The target is a LysR family transcriptional regulator from Bacillales.

Target sequence: MNKSQIELIVRISETGSFTKAGEELHMTQPAVSRAVANIETELGTKLIKRDKKNGLSFTDIGERILITFRKILSELQKVDELIAAEQGLEIGKVHIGAYRTACTRFIPKIIRTMESQYPGVEIKLSEGSVDQVKEWLRSKSIDVGIIIPPDK

Starting minibinder: MSDDDDDDDRLEIEINPDAASNKDILKLLIALALVFDDDNGEPLLKQAEEILERFRRARRKAR

Structure prediction before any mutation:
């Protein structure tokens, strides 16, 4: 099992779609489907199940494996940062999960400030409910969770 | 009654301790403080200081 296979599984969890994950990774949907089947055969278990009404979801063991896969990708990102730092470059990635009010009031200014002061840091944003942000923190799918109460 | 409303503007920030890089989280926390650069930024600055101290403590333990 290699980095590309881990990235594919994580991307499918983020997009909820083989087709969208394939577009982001430059793979056709049949190639995505075959790669998932190969990964599941290698692991000896199903990670992804198709629901007749809701499409794609992860099995219970798939959700637990996703947490570990995200940690592996995070560790690989640290290697990239060490190499870049040796070359005098500051790079990084931050994934923010934010509640809708924070996304309206604060996130645009935060992004502009980060782009101005830390241009080598890539920012990814997920907007969700309070419960979704808490779940993303527990599953390690985001780095920072931002929750603020309604303004009034 | 009015005393119960003093928590309305609190920003709650939770950080995954196993996340990508302490450096990137630090940069994000500095950017958050700049969003509240005047009177509105003071609660974020205190929260950022607490988070920074936790990261410093965690880095010492990792040695």
């Amino acid at each position: 099992m290699n980095k590309s296979q881990i990235e594919l599984i994580v991307r499918i969890s983020e997009t909820g779609s083989f087709t969208k994950a394939g577009e982001e990774l430059h793979m056709t949907q049949p190639a995505v489907s075959r790669a998932v089947a190969n990964i599941e055969t290698e692991l000896g278990t199903k990670l992804i199940k198709r629901d007749k009404k809701n499409g794609l979801s992860f099995t219970d063991i798939g959700e637990r494996i996703l947490i570990t896969f995200r940690k592996i990708l995070s560790e690989l990102q640290k290697v990239d940062e060490l190499i870049a730092a040796e070359q005098g470059l500051e790079i990084g990635k931050v994934h923010i999960g934010a509640y809708r009010t924070a996304c309206t009031r604060f996130i645009p200014k935060i992004i502009r400030t980060m782009e101005s002061q830390y241009p080598g840091v890539e920012i990814k944003l997920s907007e969700g409910s309070v419960d979704q942000v808490k779940e993303w923190l527990r599953s390690k799918s985001i780095d920072v969770g931002i929750i603020i109460p309604p303004d009034k | 009654m009015s005393d119960d409303d003093d928590d309305d503007d609190r920003l709650e920030i939770e950080i995954n301790p196993d996340a990508a890089s302490n450096k990137d989280i630090l940069k994000l926390l500095i950017a958050l403080a700049l969003v509240f650069d005047d009177d509105n930024g003071e609660p974020l600055l205190k929260q950022a200081e607490e988070i920074l101290e936790r990261f410093r403590r965690a880095r010492r333990k990792a040695r």

All structures and binding outcomes here are computed predictions, with no measured affinities behind them.

## Round 1

What do E12Q, N16S and L34Q do for the starting binder?

Predicted binding stays about the same. These substitutions fall in the binder's strand, a loop and the second helix. The binder cannot be placed reliably on the target with or without them, so the start remains the running best.

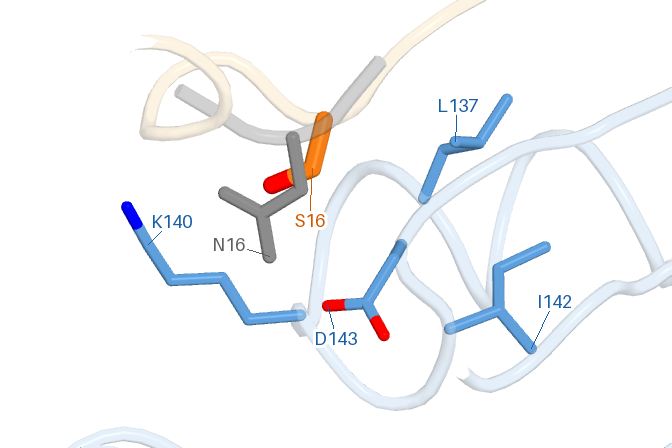
N16S near target Leu137, Lys140, Ile142 and Asp143, with the old side chain gray, the new one orange and target residues blue. The close-ups each come from a single predicted structure, whose polar contacts are dashed; the text goes by what most predictions agree on, which may be fewer bonds.

## Round 2

How does the binder respond to D8K, I13V and D18E?

It performs much as before in silico. Reversing a charge in the first helix, trimming a strand residue and lengthening a loop acid leave its placement uncertain. None is kept.

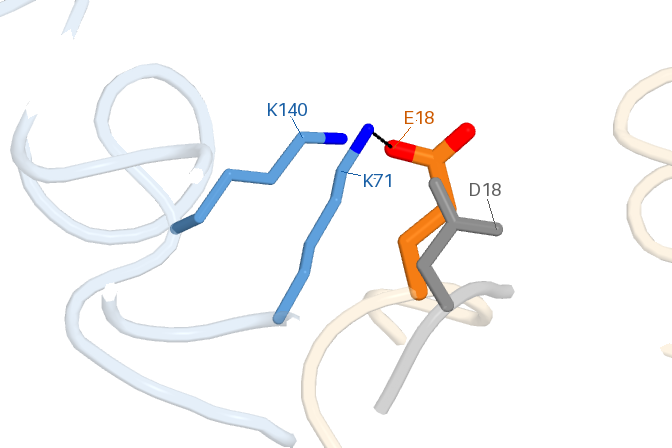
D18E with target Lys71 and Lys140.

## Round 3

What comes of pairing D7E with E12R?

Expected affinity is essentially unchanged. The first helix keeps its charge while a strand position turns positive, but no dependable binding mode emerges, and the start stands.

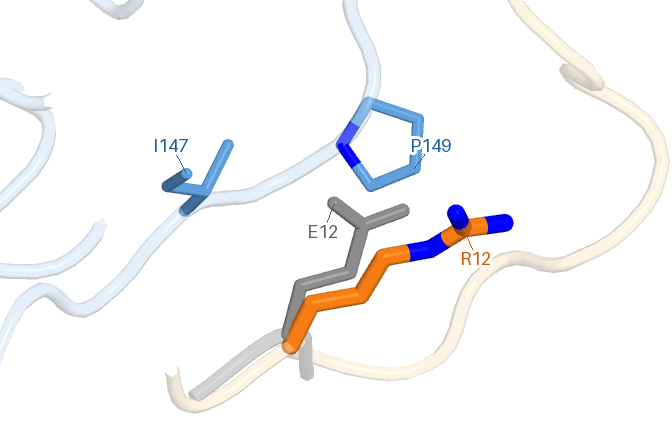
E12R beside target Ile147 and Pro149.

## Round 4

What happens with L11N, D18S and K27D?

The variant is predicted to bind worse and is dropped. Two loop positions become small and polar, and a charge in the second helix is reversed. With neither design convincingly docked, contacts cannot explain the decline.

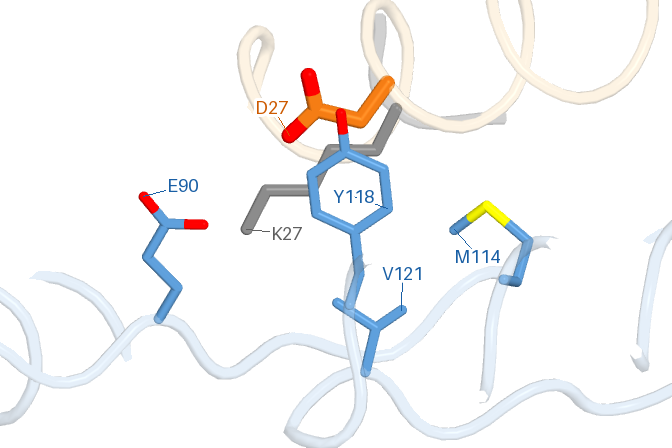
K27D with target Glu90, Met114, Tyr118 and Val121.

## Round 5

Do L11M and A20P make a difference?

The design is expected to bind about as well as the start, which stays in place. A more flexible hydrophobic side chain in one loop and a rigid proline in another leave the binding mode unresolved.

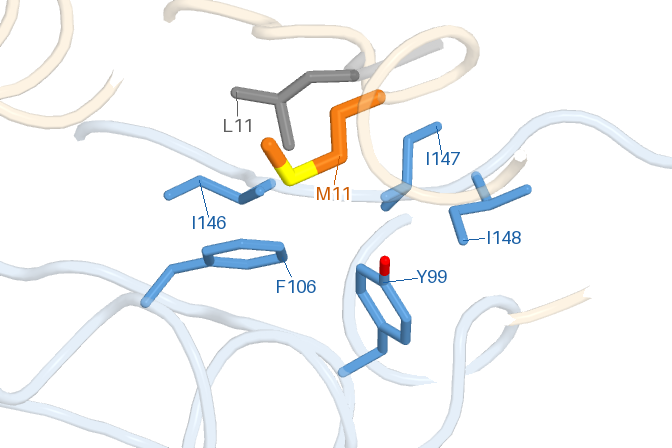
L11M among target Tyr99, Phe106, Ile146, Ile147 and Ile148.

## Round 6

How do N16E and K27G fare?

The pair underperforms in silico and is discarded. There are again no trustworthy contacts to read. This round and round 4 both remove the binder's Lys27 from its helix, which hints that the lysine is useful, though neither isolates it.

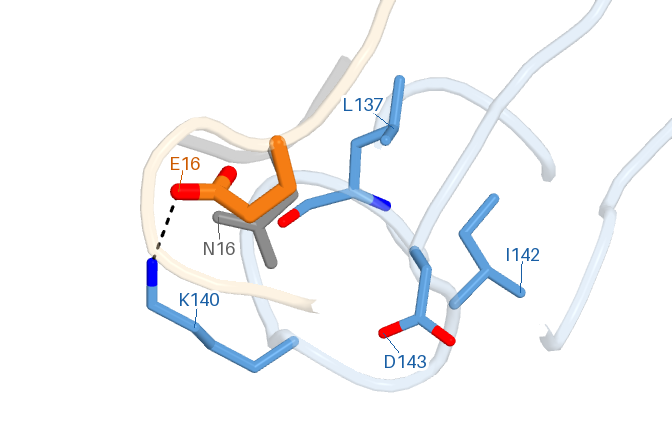
N16E near target Leu137, Lys140, Ile142 and Asp143.

## Round 7

What is the effect of D18E, S21N and D24S?

Predicted binding hardly moves. These polar exchanges in the second helix and the loop before it give the binder no clear position on the target, so the start is still the running best.

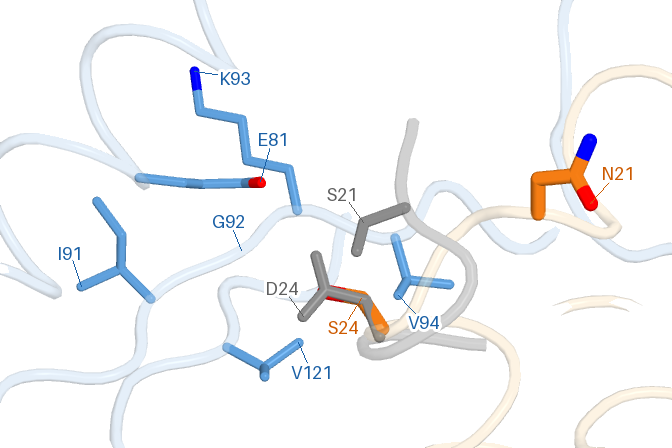
D24S and S21N with target Glu81, Ile91, Gly92, Lys93, Val94 and Val121.

## Round 8

What follows from D24N and L32M, both in the second helix?

The design is predicted to bind far better and becomes the running best. It now has a well-defined place on the target. Binder Asn24 hydrogen-bonds to target Glu81 and rests against Gly92, while binder Met32 lies on target Ile110 and Ile146.

An aspartate would probably be repelled by Glu81, whereas an amide can donate a hydrogen bond to it. Losing the charge may not be enough, since serine at 24 brought no gain in round 7. Methionine's long, flexible chain plausibly suits the two isoleucines, and either substitution could be the main contributor.

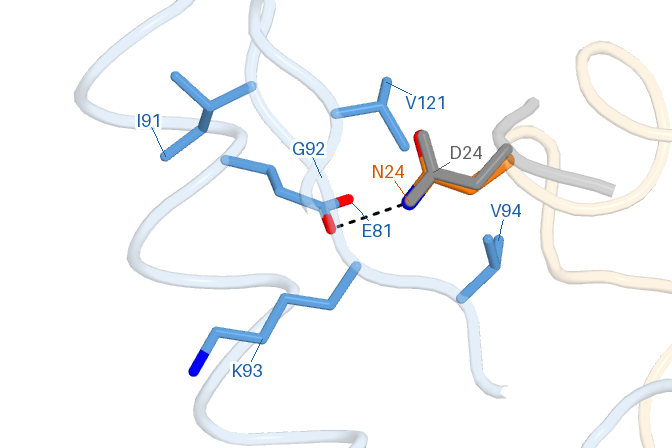
D24N with target Glu81, Ile91, Gly92, Lys93, Val94 and Val121.

## Round 9

How do the loop substitutions L11M, A20S and S21N play out?

They are expected to enhance affinity, and all are carried forward. Binder Met11 keeps the leucine's contacts with target Phe106 and Ile146, trading Ala102 and Ile148 for Tyr99 and Thr101. Binder Ser20 meets target Ser74 and Glu75, where alanine had no lasting partner. Binder Asn21, replacing a serine that grazed target Lys78, hydrogen-bonds to Asp143 and the Lys93 backbone.

Nearby, binder Asp18 exchanges a salt bridge with target Lys140 for a hydrogen bond to Ser74, and sits near the like-charged Asp143. L11M and S21N appeared in earlier rounds without a gain, so any benefit may depend on the binder already being seated.

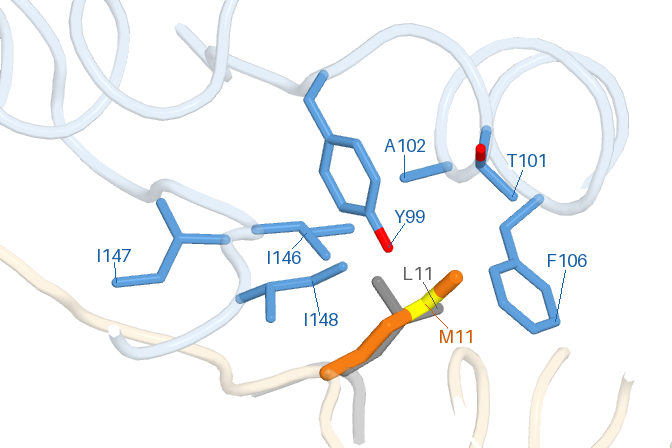
L11M among target Tyr99, Thr101, Ala102, Phe106, Ile146, Ile147 and Ile148.

## Round 10

Where do I30V, M32L and L44F lead?

This is expected to be a far weaker binder, so the running best is retained. Back as leucine, binder residue 32 holds target Ile110 but loses Val144 and Ile146. Binder Val30 still only skims target Tyr118, and binder Phe44 contacts target Phe106 as leucine did.

Elsewhere, binder Leu28 loses target Val94, and binder Asp39 its salt bridge to target Lys109. Leucine's shorter reach at 32 is a plausible cause that agrees with round 8, but it is not tested alone.

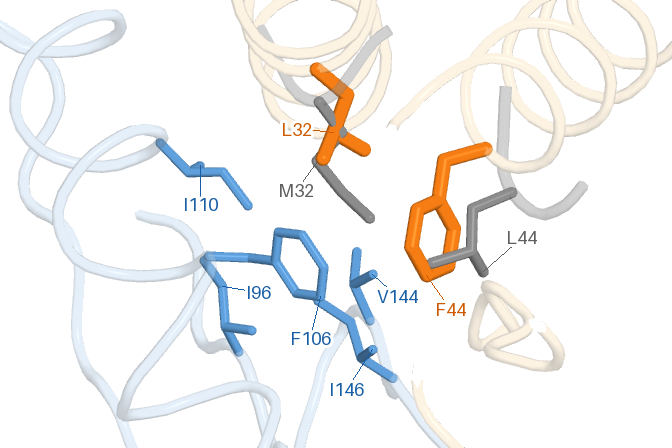
M32L and L44F with target Ile96, Phe106, Ile110, Val144 and Ile146.

## Round 11

What do S20A, K27R and F36L bring?

They are expected to reduce affinity sharply and are not kept. Binder Ala20 gives up the serine's contacts with target Ser74 and Glu75. Binder Arg27 preserves the lysine's salt bridge to target Glu90 and its contact with Tyr118, adding Met114. Binder Leu36 still touches target Phe106, though without an aromatic ring.

Binder Arg10 also loses its salt bridge to target Asp151, and binder Asn16 lets go of target Leu137. The cost cannot be assigned to one substitution.

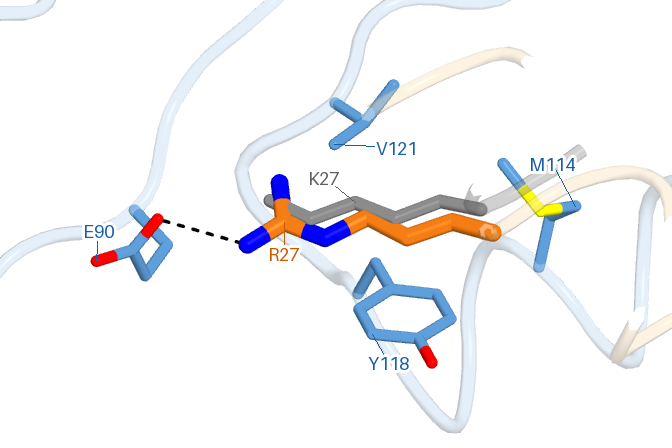
K27R with target Glu90, Met114, Tyr118 and Val121.

## Round 12

How does the design do with F36Y and D39K?

It is predicted to bind worse, and the running best holds. Binder Phe36 and Asp39 both lay against target Phe106, and the aspartate formed salt bridges with target Arg105 and Lys109. Neither replacement keeps a steady contact. Lysine is probably repelled by this basic patch, and tyrosine's hydroxyl may be awkward in a nonpolar contact.

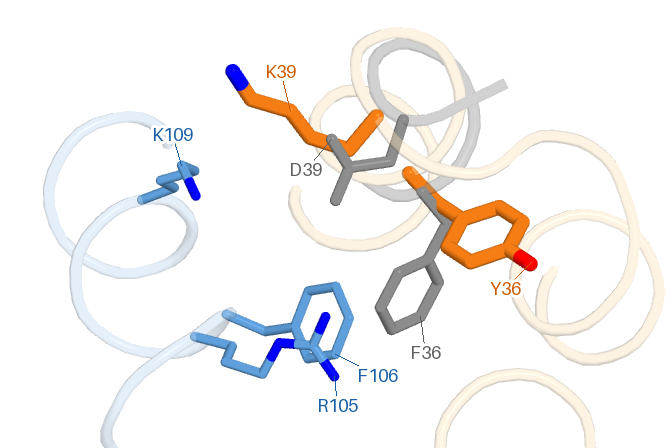
D39K and F36Y with target Arg105, Phe106 and Lys109.

## Round 13

What results from I30K, D39E and G41K?

The variant outperforms the running best in silico and replaces it. Binder Glu39 gives up the salt bridge to target Arg105, but keeps the one to Lys109, packs along that lysine and stays on Phe106. Binder Lys41 reaches target Phe106, which glycine did not, although its charge comes close to Arg105. Binder Lys30, like isoleucine, only brushes target Tyr118.

Binder Asp8 also gains contact with target Phe106, so fuller coverage of that ring may explain the improvement. Farther off, binder Asp18 returns from target Ser74 to Lys140.

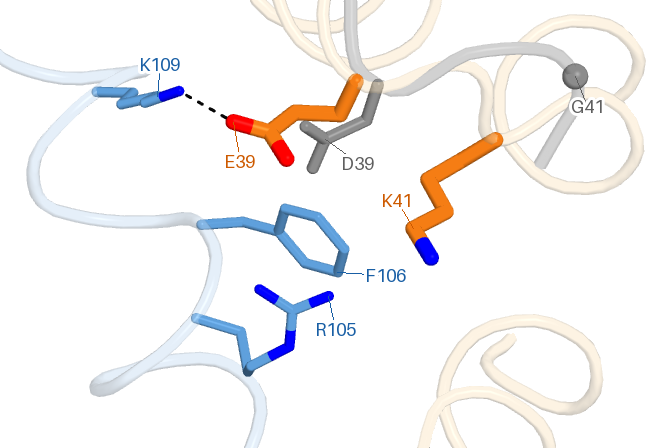
D39E and G41K with target Arg105, Phe106 and Lys109.

## Round 14

What is the outcome of D5G, E12L and F36T?

Binding is predicted to be much worse, and the set is dropped. Binder Gly5 loses the aspartate's marginal contact with target Arg105. Binder Leu12 keeps the backbone hydrogen bond to target Ile147 and the contact with Pro149, and now packs on Ile147 too.

Binder Thr36, however, no longer holds target Phe106, and binder Asp8 loses both Phe106 and Arg105. Uncovering that ring seems the likeliest cause.

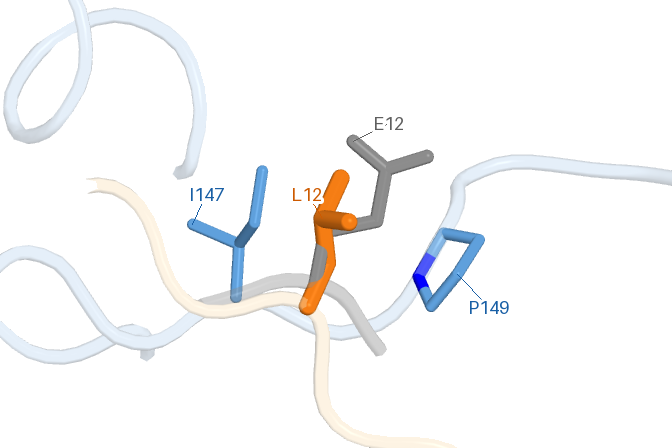
E12L beside target Ile147 and Pro149.

## Round 15

How do A19N and F36H compare with the running best?

They underperform by a wide margin in silico and are discarded. Binder Asn19 hydrogen-bonds to the backbone of target Asp143, which alanine scarcely reached. Binder His36 loses target Phe106, perhaps because its ring is smaller and more polar than phenylalanine's.

Along the same helix, Met32 loses target Ile146 and Leu34 loses target Thr113. New hydrogen bonds in the loop apparently cannot make up for the lost packing.

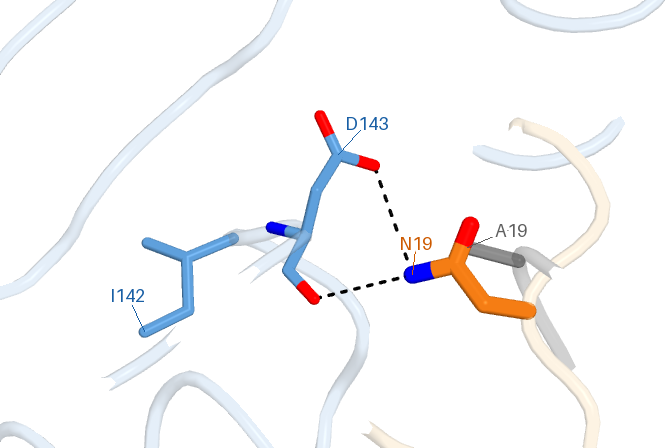
A19N with target Ile142 and Asp143.

## Round 16

What changes with N21R, I25V and L28A?

Expected affinity is about level, so the running best stays. Binder Arg21 only grazes target Lys78, as Asn21 does in the running best, and binder Val25 keeps the isoleucine's contacts with target Asp143 and Val144.

Binder Ala28 retains target Met114 but loses the leucine's contacts with Val94, Ile96 and Val144. Binder Met32 picks up Ile96 and Val144, which may compensate for the smaller side chain.

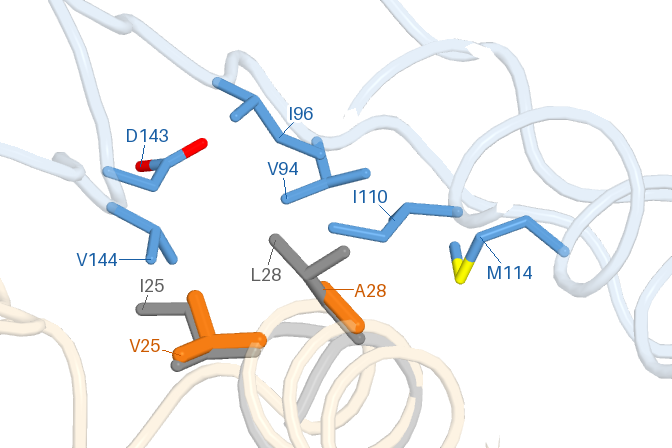
L28A and I25V with target Val94, Ile96, Ile110, Met114, Asp143 and Val144.

## Round 17

What do D7I, N21H and F36Y do together?

The result is expected to be a much weaker binder and is not adopted. Binder Ile7 adds target Tyr99 to the aspartate's contact with Ile148, while binder His21 loses a faint contact with target Lys78. Binder Tyr36 stays on target Phe106 this time, and binder Met11 loses target Thr101. These modest shifts do not explain so large a drop.

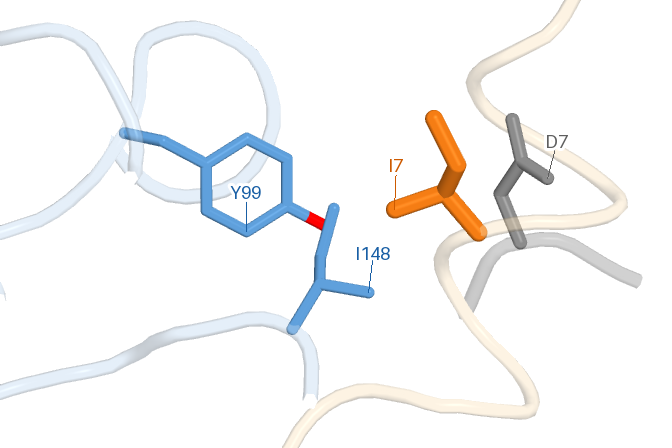
D7I with target Tyr99 and Ile148.

## Round 18

How does the binder take D7A, A31E and F36L?

It is predicted to bind far worse, leaving the running best unchanged. Binder Ala7 loses target Ile148. Binder Glu31 keeps the alanine's contacts with target Thr113 and Met114 and extends to Gln117 and Tyr118, but brings a charge onto a largely nonpolar surface. Binder Leu36 still meets target Phe106.

Every design lacking the binder's Phe36 has underperformed in silico, even when that contact survives. This suggests that phenylalanine fits particularly well, although other substitutions always accompany its loss.

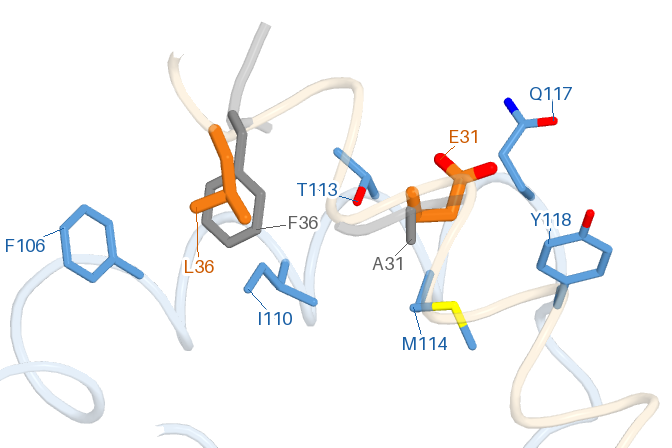
A31E and F36L with target Phe106, Ile110, Thr113, Met114, Gln117 and Tyr118.

## Round 19

What is the effect of E12I and L28M?

The design is expected to be a stronger binder, and both substitutions are kept. Binder Ile12, like the glutamate, pairs its backbone with target Ile147 and rests on Pro149. Its branched, nonpolar side chain may suit both the strand and these neighbors. Binder Met28 keeps target Val94, Ile96 and Met114 but loses Val144.

Binder Asn16 regains target Leu137, and binder Asp18 switches from target Lys140 to Ser74. Neither substituted residue gains a partner, so the contacts leave the source of the gain unclear.

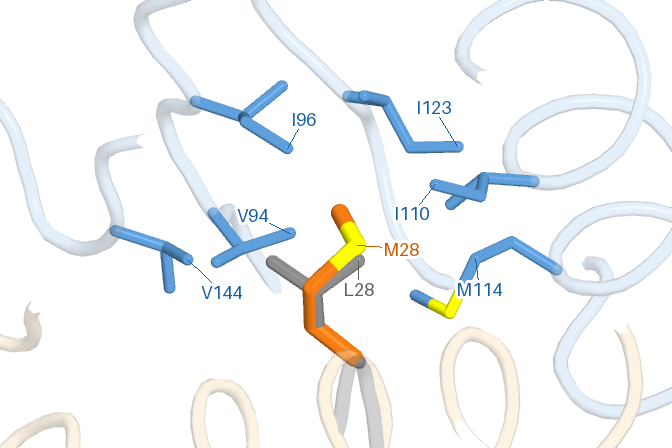
L28M among target Val94, Ile96, Ile110, Met114, Ile123 and Val144.

## What the target asks of a binder

The design from round 19 is the best overall and is predicted to bind far better than the start. It carries L11M, E12I, A20S, S21N, D24N, L28M, I30K, L32M, D39E and G41K.

Final sequence: MSDDDDDDDRMIIEINPDASNNKNILKMLKAMALVFDDENKEPLLKQAEEILERFRRARRKAR

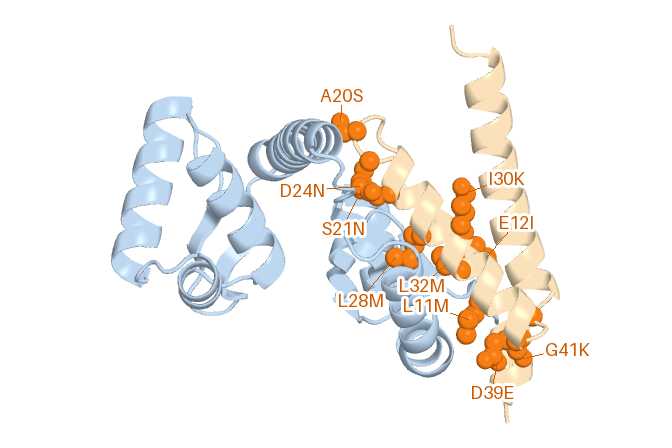
The final complex, with the target pale blue, the binder pale orange and side chains that differ from the start as orange spheres.

The predictions favor a binder that pairs a strand with the target and lays a helix across its hydrophobic surface. The backbones of binder residues 12, 14 and 16 hydrogen-bond to target Ile147, Gly145 and Asp143. In the helix, binder Met28, Ala31, Met32 and Val35 cover target Val94, Ile96, Ile110, Met114, Val144 and Ile146. Methionine is favored at 32, while 28 appears more tolerant of size. Target Phe106 is surrounded by binder Asp8, Met11, Phe36, Glu39, Lys41 and Leu44, with phenylalanine preferred at 36.

Around this core, the predictions favor matched polar partners: an amide at binder position 24 for target Glu81, a positive charge at 27 for Glu90, and an acid at 39 for Lys109. In the loop, binder Ser20 hydrogen-bonds to target Glu75, and binder Asn21 to target Asp143 and the Lys93 backbone.

They argue against replacing the binder's Phe36, returning to leucine at 32, or removing or reversing the charges at 27 and 39. Since substitutions always came in groups, each of these preferences is an inference.